A binder for this site on the CRISPR-associated endoribonuclease Cas2, from an unclassified Eubacterium, faces mixed chemistry. It must cover nonpolar side chains while accommodating the charges and backbone groups that lie among them.

Target sequence: MHRRRAVVLVMYDLPVKTGENKKESDKFRRYLIHHGYVFIQKSIYAKLLRNKATLRHEVSLLKKEAPKGGIINILPLCIDDFRKMESVSESPFNISMFADDMIIV

Starting minibinder, 88 residues: EHYTINLAGFSPEKKAIMRKLARLFKKYGGIPSIDKIRQKYAKQLFKLYVKLQDPKLTDEKKKQELIDKMVKIARKAIKEVEEELAAQ

Here is the predicted structure of the unmutated complex.
């Protein structure tokens, strides 16, 4: 069912030394959450797209929302490759339940 | 408007309640009265979810309080949907 869907992995390192930096970093995090991204670990979020056709648009929106002055990397993956993620320590993120732990309301 | 919520950290019983609500909204989406209920409760749920996802929130007791508030709202929304469907 989900094996042809794309995952967008966002990894960032944004400055947080000034109040303005903190505000911009928090704004980007809230943007990610509001647009369906799921927290994996510090500054790493992933979104499961409903279909691959929206990938280029999704990346374009991320580029537009990205704050200046930091590093932001966007990695598109197929869901099958994403599910191969292995955790070497205890993690609150459950990769095997990734799609099943997401609901839409 | 629709909101995506990740249930990591919810107990299996609480996940089941949240999943039931999502299934009802999906199955009966498009019915105006159900969509009105969805908009009302989805906003409340997402507001709490954003707080739950704050990386500064490390207190497990406070996280559980937020989760319990979300589940309480979900139970209330389920009841309203079921009552509306029975009245159709």
């Amino acid at each position: 069912m989900h094996r042809r869907r794309a995952v967008v992995l966002v990894m960032y390192d944004l400055p947080v030394k000034t109040g303005e930096n903190k505000k911009e970093s928090d704004k980007f995090r809230r943007y990610l959450i509001h647009h369906g991204y799921v927290f994996i670990q510090k500054s790493i979020y992933a979104k499961l797209l409903r279909n691959k056709a929206t990938l280029r648009h999704e990346v374009s929106l991320l580029k537009k929302e990205a704050p200046k002055g930091g590093i932001i990397n966007i990695l598109p993956l197929c869901i099958d490759d994403f599910r191969k993620m292995e955790s070497v320590s205890e993690s609150p993120f459950n990769i095997s339940m990734f799609a099943d732990d997401m609901i839409i309301v | 408007e629709h909101y995506t919520i990740n249930l990591a950290g919810f107990s299996p019983e609480k996940k089941a309640i949240m999943r039931k609500l999502a299934r009802l909204f999906k199955k009966y989406g498009g019915i105006p009265s159900i969509d009105k209920i969805r908009q009302k409760y989805a906003k409340q749920l997402f507001k709490l979810y954003v707080k739950l996802q704050d990386p500064k929130l490390t207190d497990e007791k406070k996280k559980q309080e937020l989760i319990d508030k979300m589940v309480k709202i979900a139970r209330k929304a389920i009841k309203e949907v079921e009552e509306e469907l029975a009245a159709q």

The binder's first strand pairs with the target's C-terminal strand, and two binder helices pack alongside. All structures here are predicted, and every effect comes from computational assessment of the interface rather than from measurement. Each variant is compared with its parent, the best design up to that point.

## Tyrosine at 18

The first replacement is M to Y at position 18, in binder helix 1, where methionine rests on target I103. Predicted binding is essentially unchanged, and the parent stays. Tyrosine touches the same residue, suggesting that a ring can substitute without adding much.

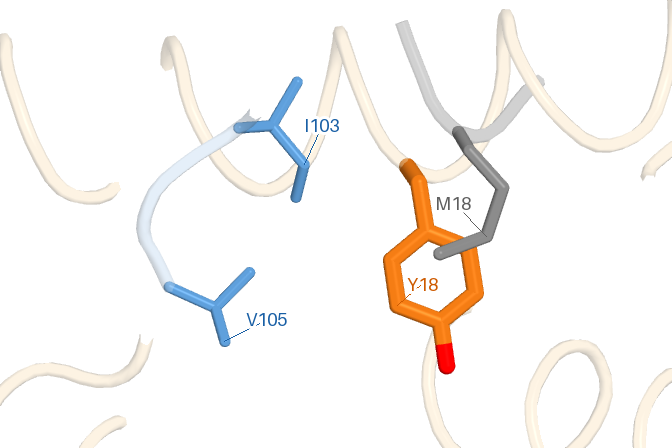
M to Y at position 18 beside target I103 and V105, with the old side chain gray, the new one orange and the target blue. Here and below, any dashes link polar atoms that lie close in one sampled model; only those that persist from model to model count as bonds in the text.

## Positions 4 and 5

This variant combines T to L at position 4 with I to F at position 5. Threonine touches target G36 and M102, while isoleucine packs against target I103 and bonds to it through the backbone. The pair is predicted to be harmless but is not kept. Leucine meets target H35, G36 and I104, and phenylalanine adds V105. The backbone bond survives, which may explain the tolerance.

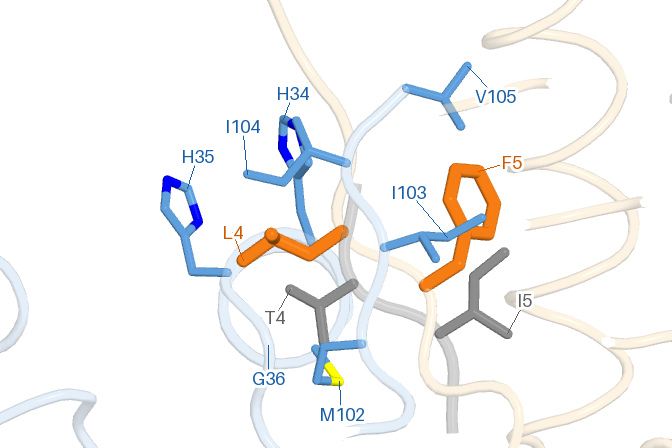
T to L at position 4 and I to F at position 5, near target G36, I103 and V105.

## Positions 30 and 39

G to E at position 30, in a loop, accompanies Q to K at position 39, in helix 2. Neither original residue has a lasting target contact. Computed binding hardly moves, so the parent remains. The new charges also find no partner.

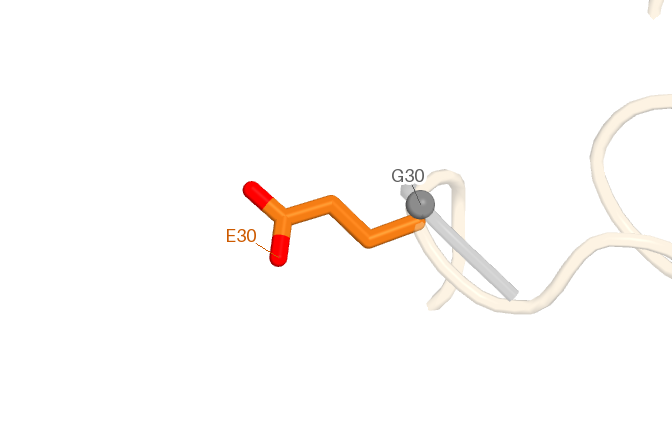
G to E at position 30, with the old binder overlaid on the new pose and no target residue near enough to draw.

## Isoleucine at 46

F to I at position 46 replaces a helix 2 ring lying against target I33 and H34. Predicted affinity increases, making this variant the parent. Isoleucine retains only H34. A smaller side chain may fit more easily, but the contacts do not explain the gain.

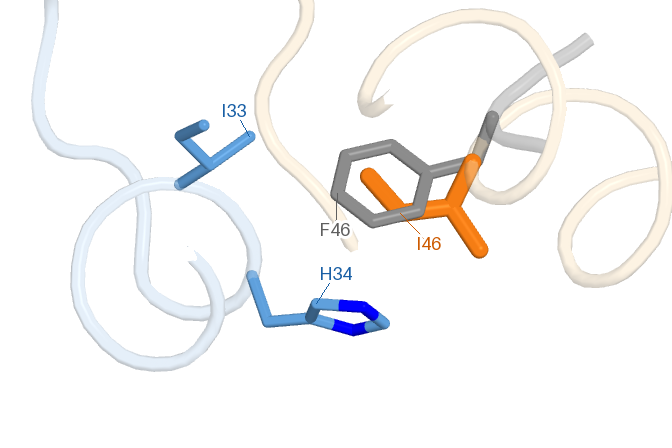
F to I at position 46, beside target I33 and H34.

## Tryptophan at 5

I to W at position 5 alters the strand residue paired with target I103. Predicted binding is sharply reduced, and the variant is dropped. The model cannot place the binder reliably. Since phenylalanine is accommodated, the larger indole probably exceeds the available space.

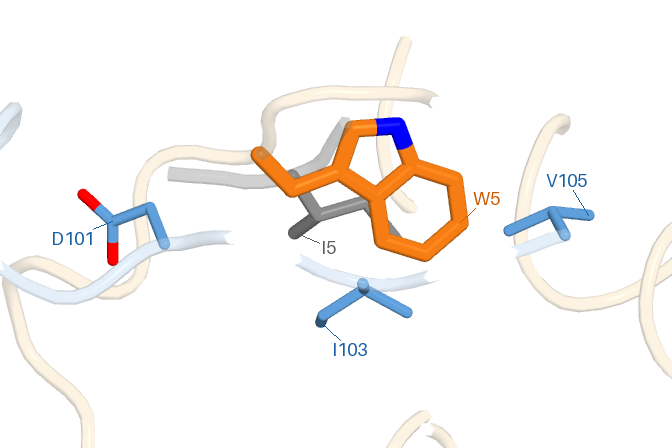
I to W at position 5, near target D101, I103 and V105.

## Lysine at 7

Just past the strand, L to K at position 7 replaces a residue that touches target D101 and I103 and bonds to the D101 backbone. Computed binding goes down, and leucine stays. Lysine preserves these contacts and forms a salt bridge with D101, but binder R19 loses its own. The likely result is an exchange of ion pairs, paid for by putting charge beside a nonpolar surface.

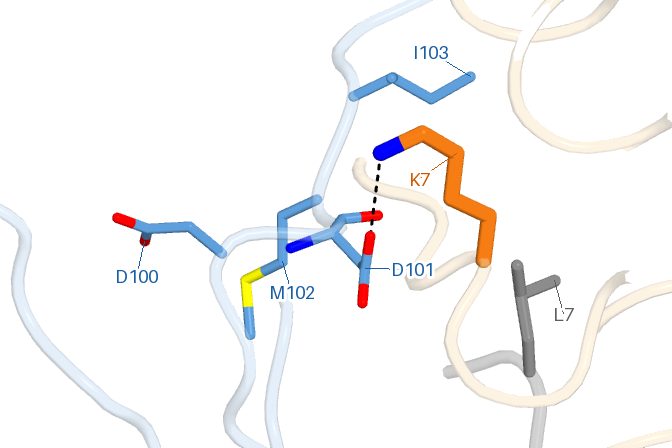
L to K at position 7, near target D101 and I103.

## Arginine at 18

M to R at position 18 again replaces the methionine on target I103. It is computed to be strongly unfavorable and is discarded. No dependable pose emerges. Unlike neutral tyrosine, arginine would presumably bury a charge that is costly to strip of water.

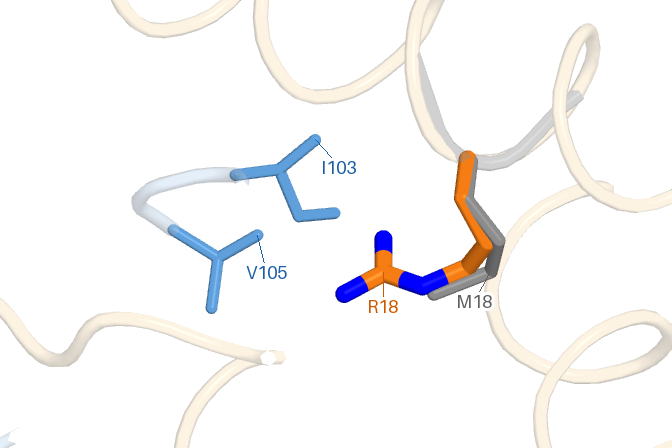
M to R at position 18, overlaid on the parent's pose near target I103 and V105.

## Tyrosine at 8

A to Y at position 8 changes a loop residue that only grazes target D101. Predicted affinity increases greatly, and this becomes the parent. Tyrosine lies against target S96 and M97, while binder K15 gains packing on D101. The ring appears to cover surface that alanine cannot reach.

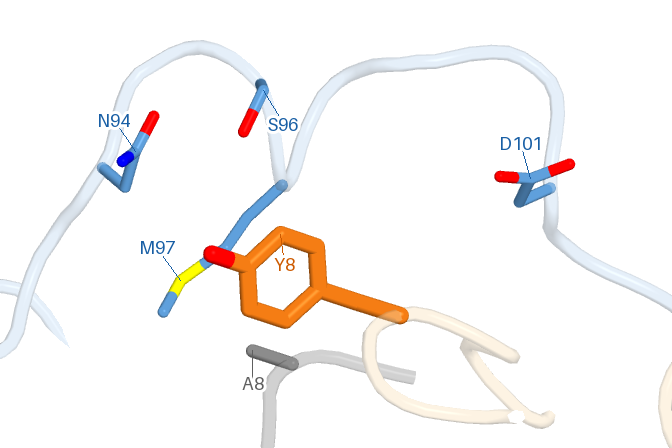
A to Y at position 8, near target N94, S96, M97 and D101.

## Leucine at 5

In the present parent, binder I5 touches target I103 and V105. With I to L at position 5, predicted binding stays about level, and isoleucine is retained. Leucine reproduces the packing and backbone bond, as might be expected of an isomer. Elsewhere, binder Y8 gains a hydrogen bond to target N94.

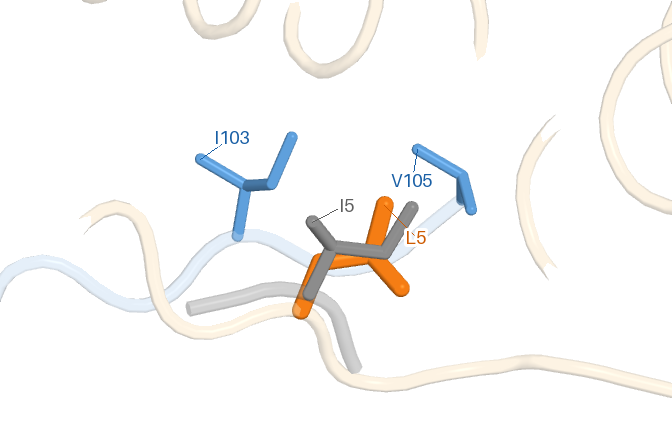
I to L at position 5, beside target I103 and V105.

## Leucine at 38

R to L at position 38 shortens a helix 2 side chain that packs on target V105. The replacement is predicted to be harmful and is set aside. Leucine makes no lasting contact, binder I46 loses target H34, and binder N6 and Y8 shift their contacts. Arginine's reach may matter here.

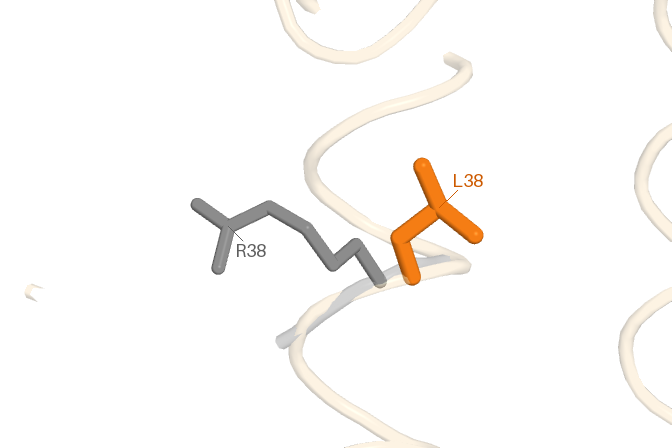
R to L at position 38, with the old binder overlaid on the new pose and no target residue near enough to draw.

## Positions 8 and 42

Y to G at position 8 comes with A to V at position 42. Tyrosine covers target S96 and M97, and alanine touches target V105. Computed binding falls steeply, so neither is kept. Glycine loses hold of the target, while valine still meets V105 but binder R38 no longer does. Losing the ring is a plausible cause, though crowding by valine may contribute.

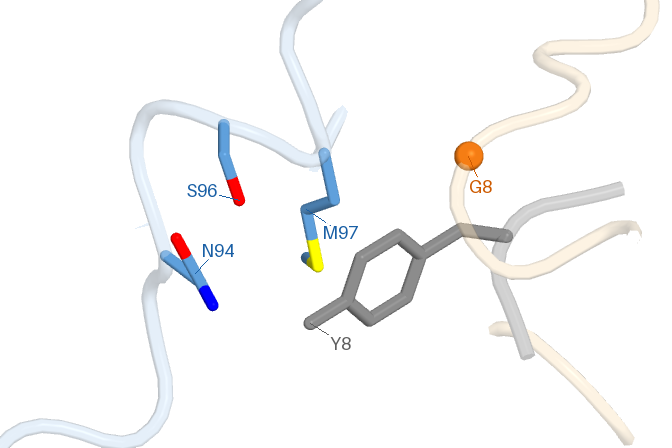
Y to G at position 8, near target N94, S96 and M97.

## Positions 3 and 7

Y to K at position 3 is paired with L to R at position 7. Tyrosine touches target H34 and bonds to the V105 backbone, and leucine sits on target D101 and I103. Predicted affinity decreases drastically, leaving the parent in place. The binder's position becomes uncertain. Charge at either end of the strand could disturb its packing, but the two effects cannot be separated.

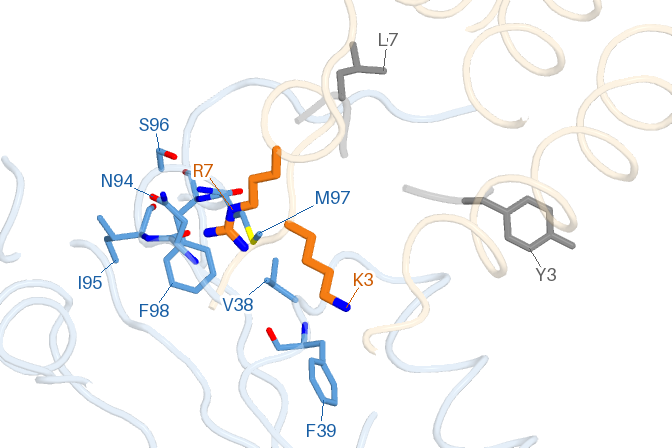
Y to K at position 3 and L to R at position 7, overlaid on the parent's pose, with target V38, F39 and N94 through F98.

## Phenylalanine at 8

Y to F at position 8 removes the hydroxyl from the ring on target S96 and M97. Predicted binding is reduced, and tyrosine stays. Phenylalanine keeps M97 but trades S96 for target D100, with which binder K15 now forms a salt bridge. The hydroxyl may help orient the ring along the target loop.

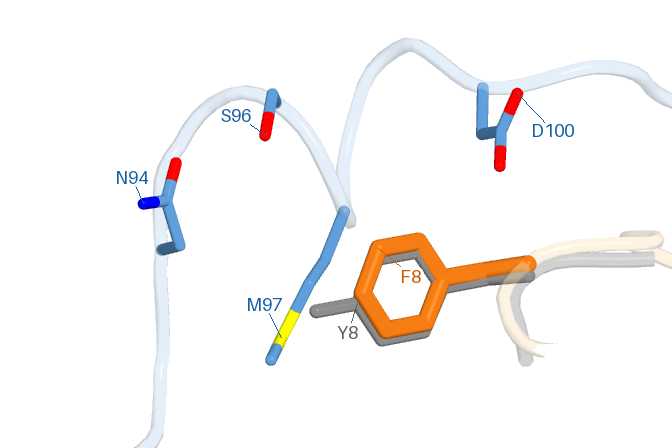
Y to F at position 8, near target S96, M97 and D100.

## Lysine at 8

Y to K at position 8 puts a flexible, charged chain in place of the same ring. This is computed to be very unfavorable and is not adopted. Lysine touches only target M97, and binder T4 and K15 lose packing on target H35 and D101, respectively. Length alone seems a poor substitute for an aromatic face.

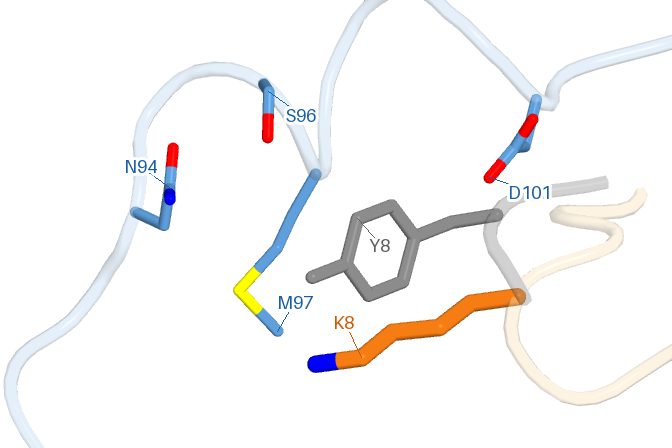
Y to K at position 8, near target S96, M97 and D101.

## Positions 49 and 50

In helix 2, Y to I at position 49 joins V to E at position 50. The old residues touch target I33 and R30, respectively. Predicted binding is improved, and both replacements enter the parent. Isoleucine holds I33, while glutamate packs against target R30 and H34 and hydrogen-bonds to H34. Binder T4 and N6 also gain bonds to the target G36 backbone, although some contacts of binder I5, N6 and Y8 lapse. An acid plausibly suits this basic patch, but neither replacement is tested alone.

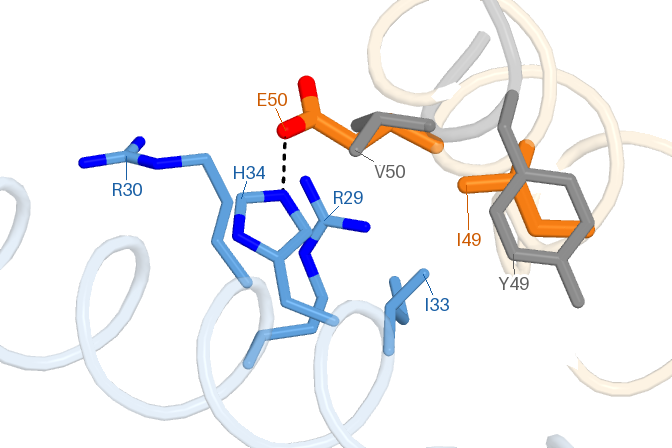
Y to I at position 49 and V to E at position 50, near target R30, I33 and H34.

## Positions 50 and 53

E to K at position 50 is combined with Q to L at position 53. Glutamate contacts target R30 and H34, while glutamine touches target I33 and bonds to the F39 backbone. Computed binding drops heavily, and the parent stands. Lysine forms a salt bridge with target D26 but approaches the positive R29 and R30. Leucine keeps I33 without the hydrogen bond. Repulsion and lost polar contacts could both contribute.

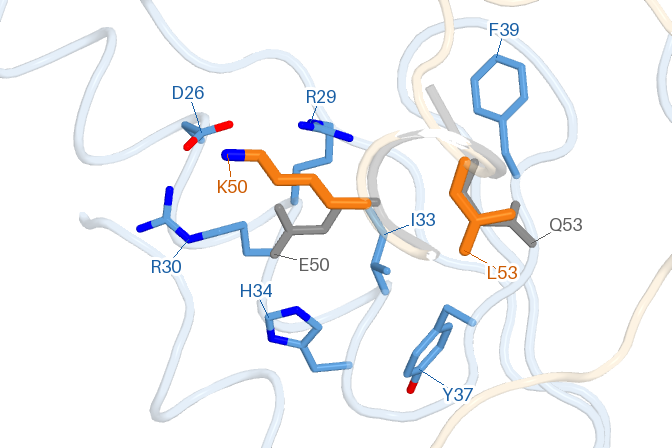
E to K at position 50 and Q to L at position 53, near target D26, R29, R30 and F39.

## Positions 18 and 19

M to E at position 18 and R to L at position 19 replace residues that pack on target I103 and form a salt bridge with target D101, respectively. The pair is predicted to be severely harmful and is rejected. No trustworthy complex results. Burying an acid and removing D101's partner are both plausible costs.

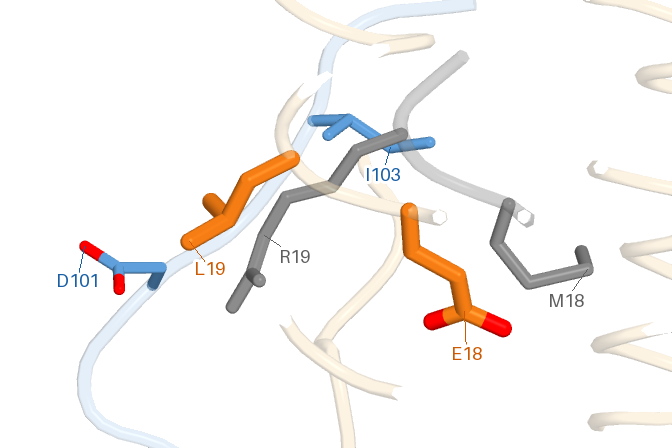
M to E at position 18 and R to L at position 19, near target D101 and I103.

## Positions 22 and 45

A to W at position 22 accompanies L to I at position 45. Alanine touches target I103, and leucine just brushes target V105. Predicted affinity decreases, so neither is carried forward. Tryptophan reaches target I103 and I104, whereas isoleucine has no lasting contact. The ring may strain the fit, though the contacts leave the cause unclear.

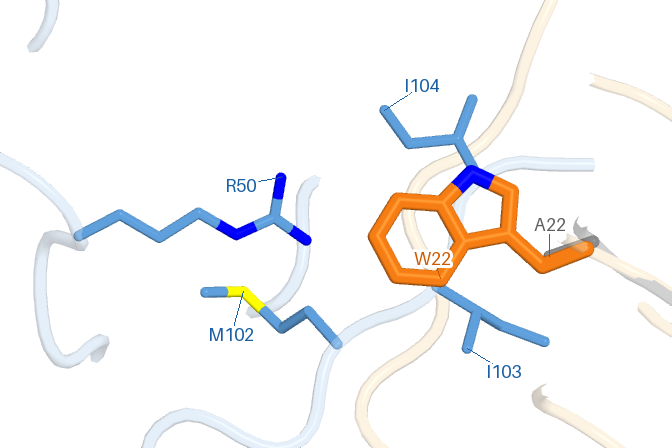
A to W at position 22, near target M102, I103 and I104.

## What the target asks of a binder

The best design carries A to Y at position 8, F to I at position 46, Y to I at position 49 and V to E at position 50. Its predicted binding is far better than that of the starting design, and its interface is modelled with confidence.

Final sequence: EHYTINLYGFSPEKKAIMRKLARLFKKYGGIPSIDKIRQKYAKQLIKLIEKLQDPKLTDEKKKQELIDKMVKIARKAIKEVEEELAAQ

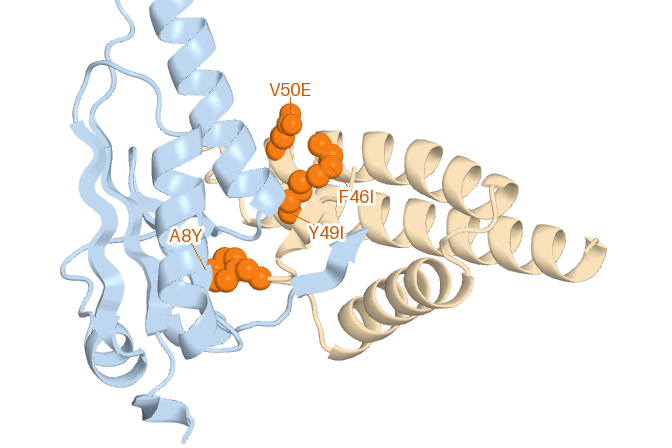
The final complex, with the target pale blue, the binder pale orange and the changed side chains as orange spheres.

The predictions favor a binder whose residues 3, 5 and 7 pair through the backbone with target V105, I103 and D101. Around target I103 and V105 they favor uncharged side chains: moderate size at binder position 5, leucine at 7, and methionine or tyrosine at 18. Binder K15 and R19 complement target D101, and R38 reaches V105. Tyrosine at position 8 gives the clearest predicted gain, and in the final model it packs on target V38, F93, M97 and F98 and bonds to the N94 backbone.

Against the target helix, the favored combination is isoleucine at 46 and 49, glutamate at 50 and glutamine at 53. The predictions argue against tryptophan at 5, positive charge at 7 or 18, and giving up tyrosine at 8 or arginine at 38. Less certainly, because these come from paired replacements, they discourage an acid at 18, bulk at 22 and positive charge facing target R29 and R30.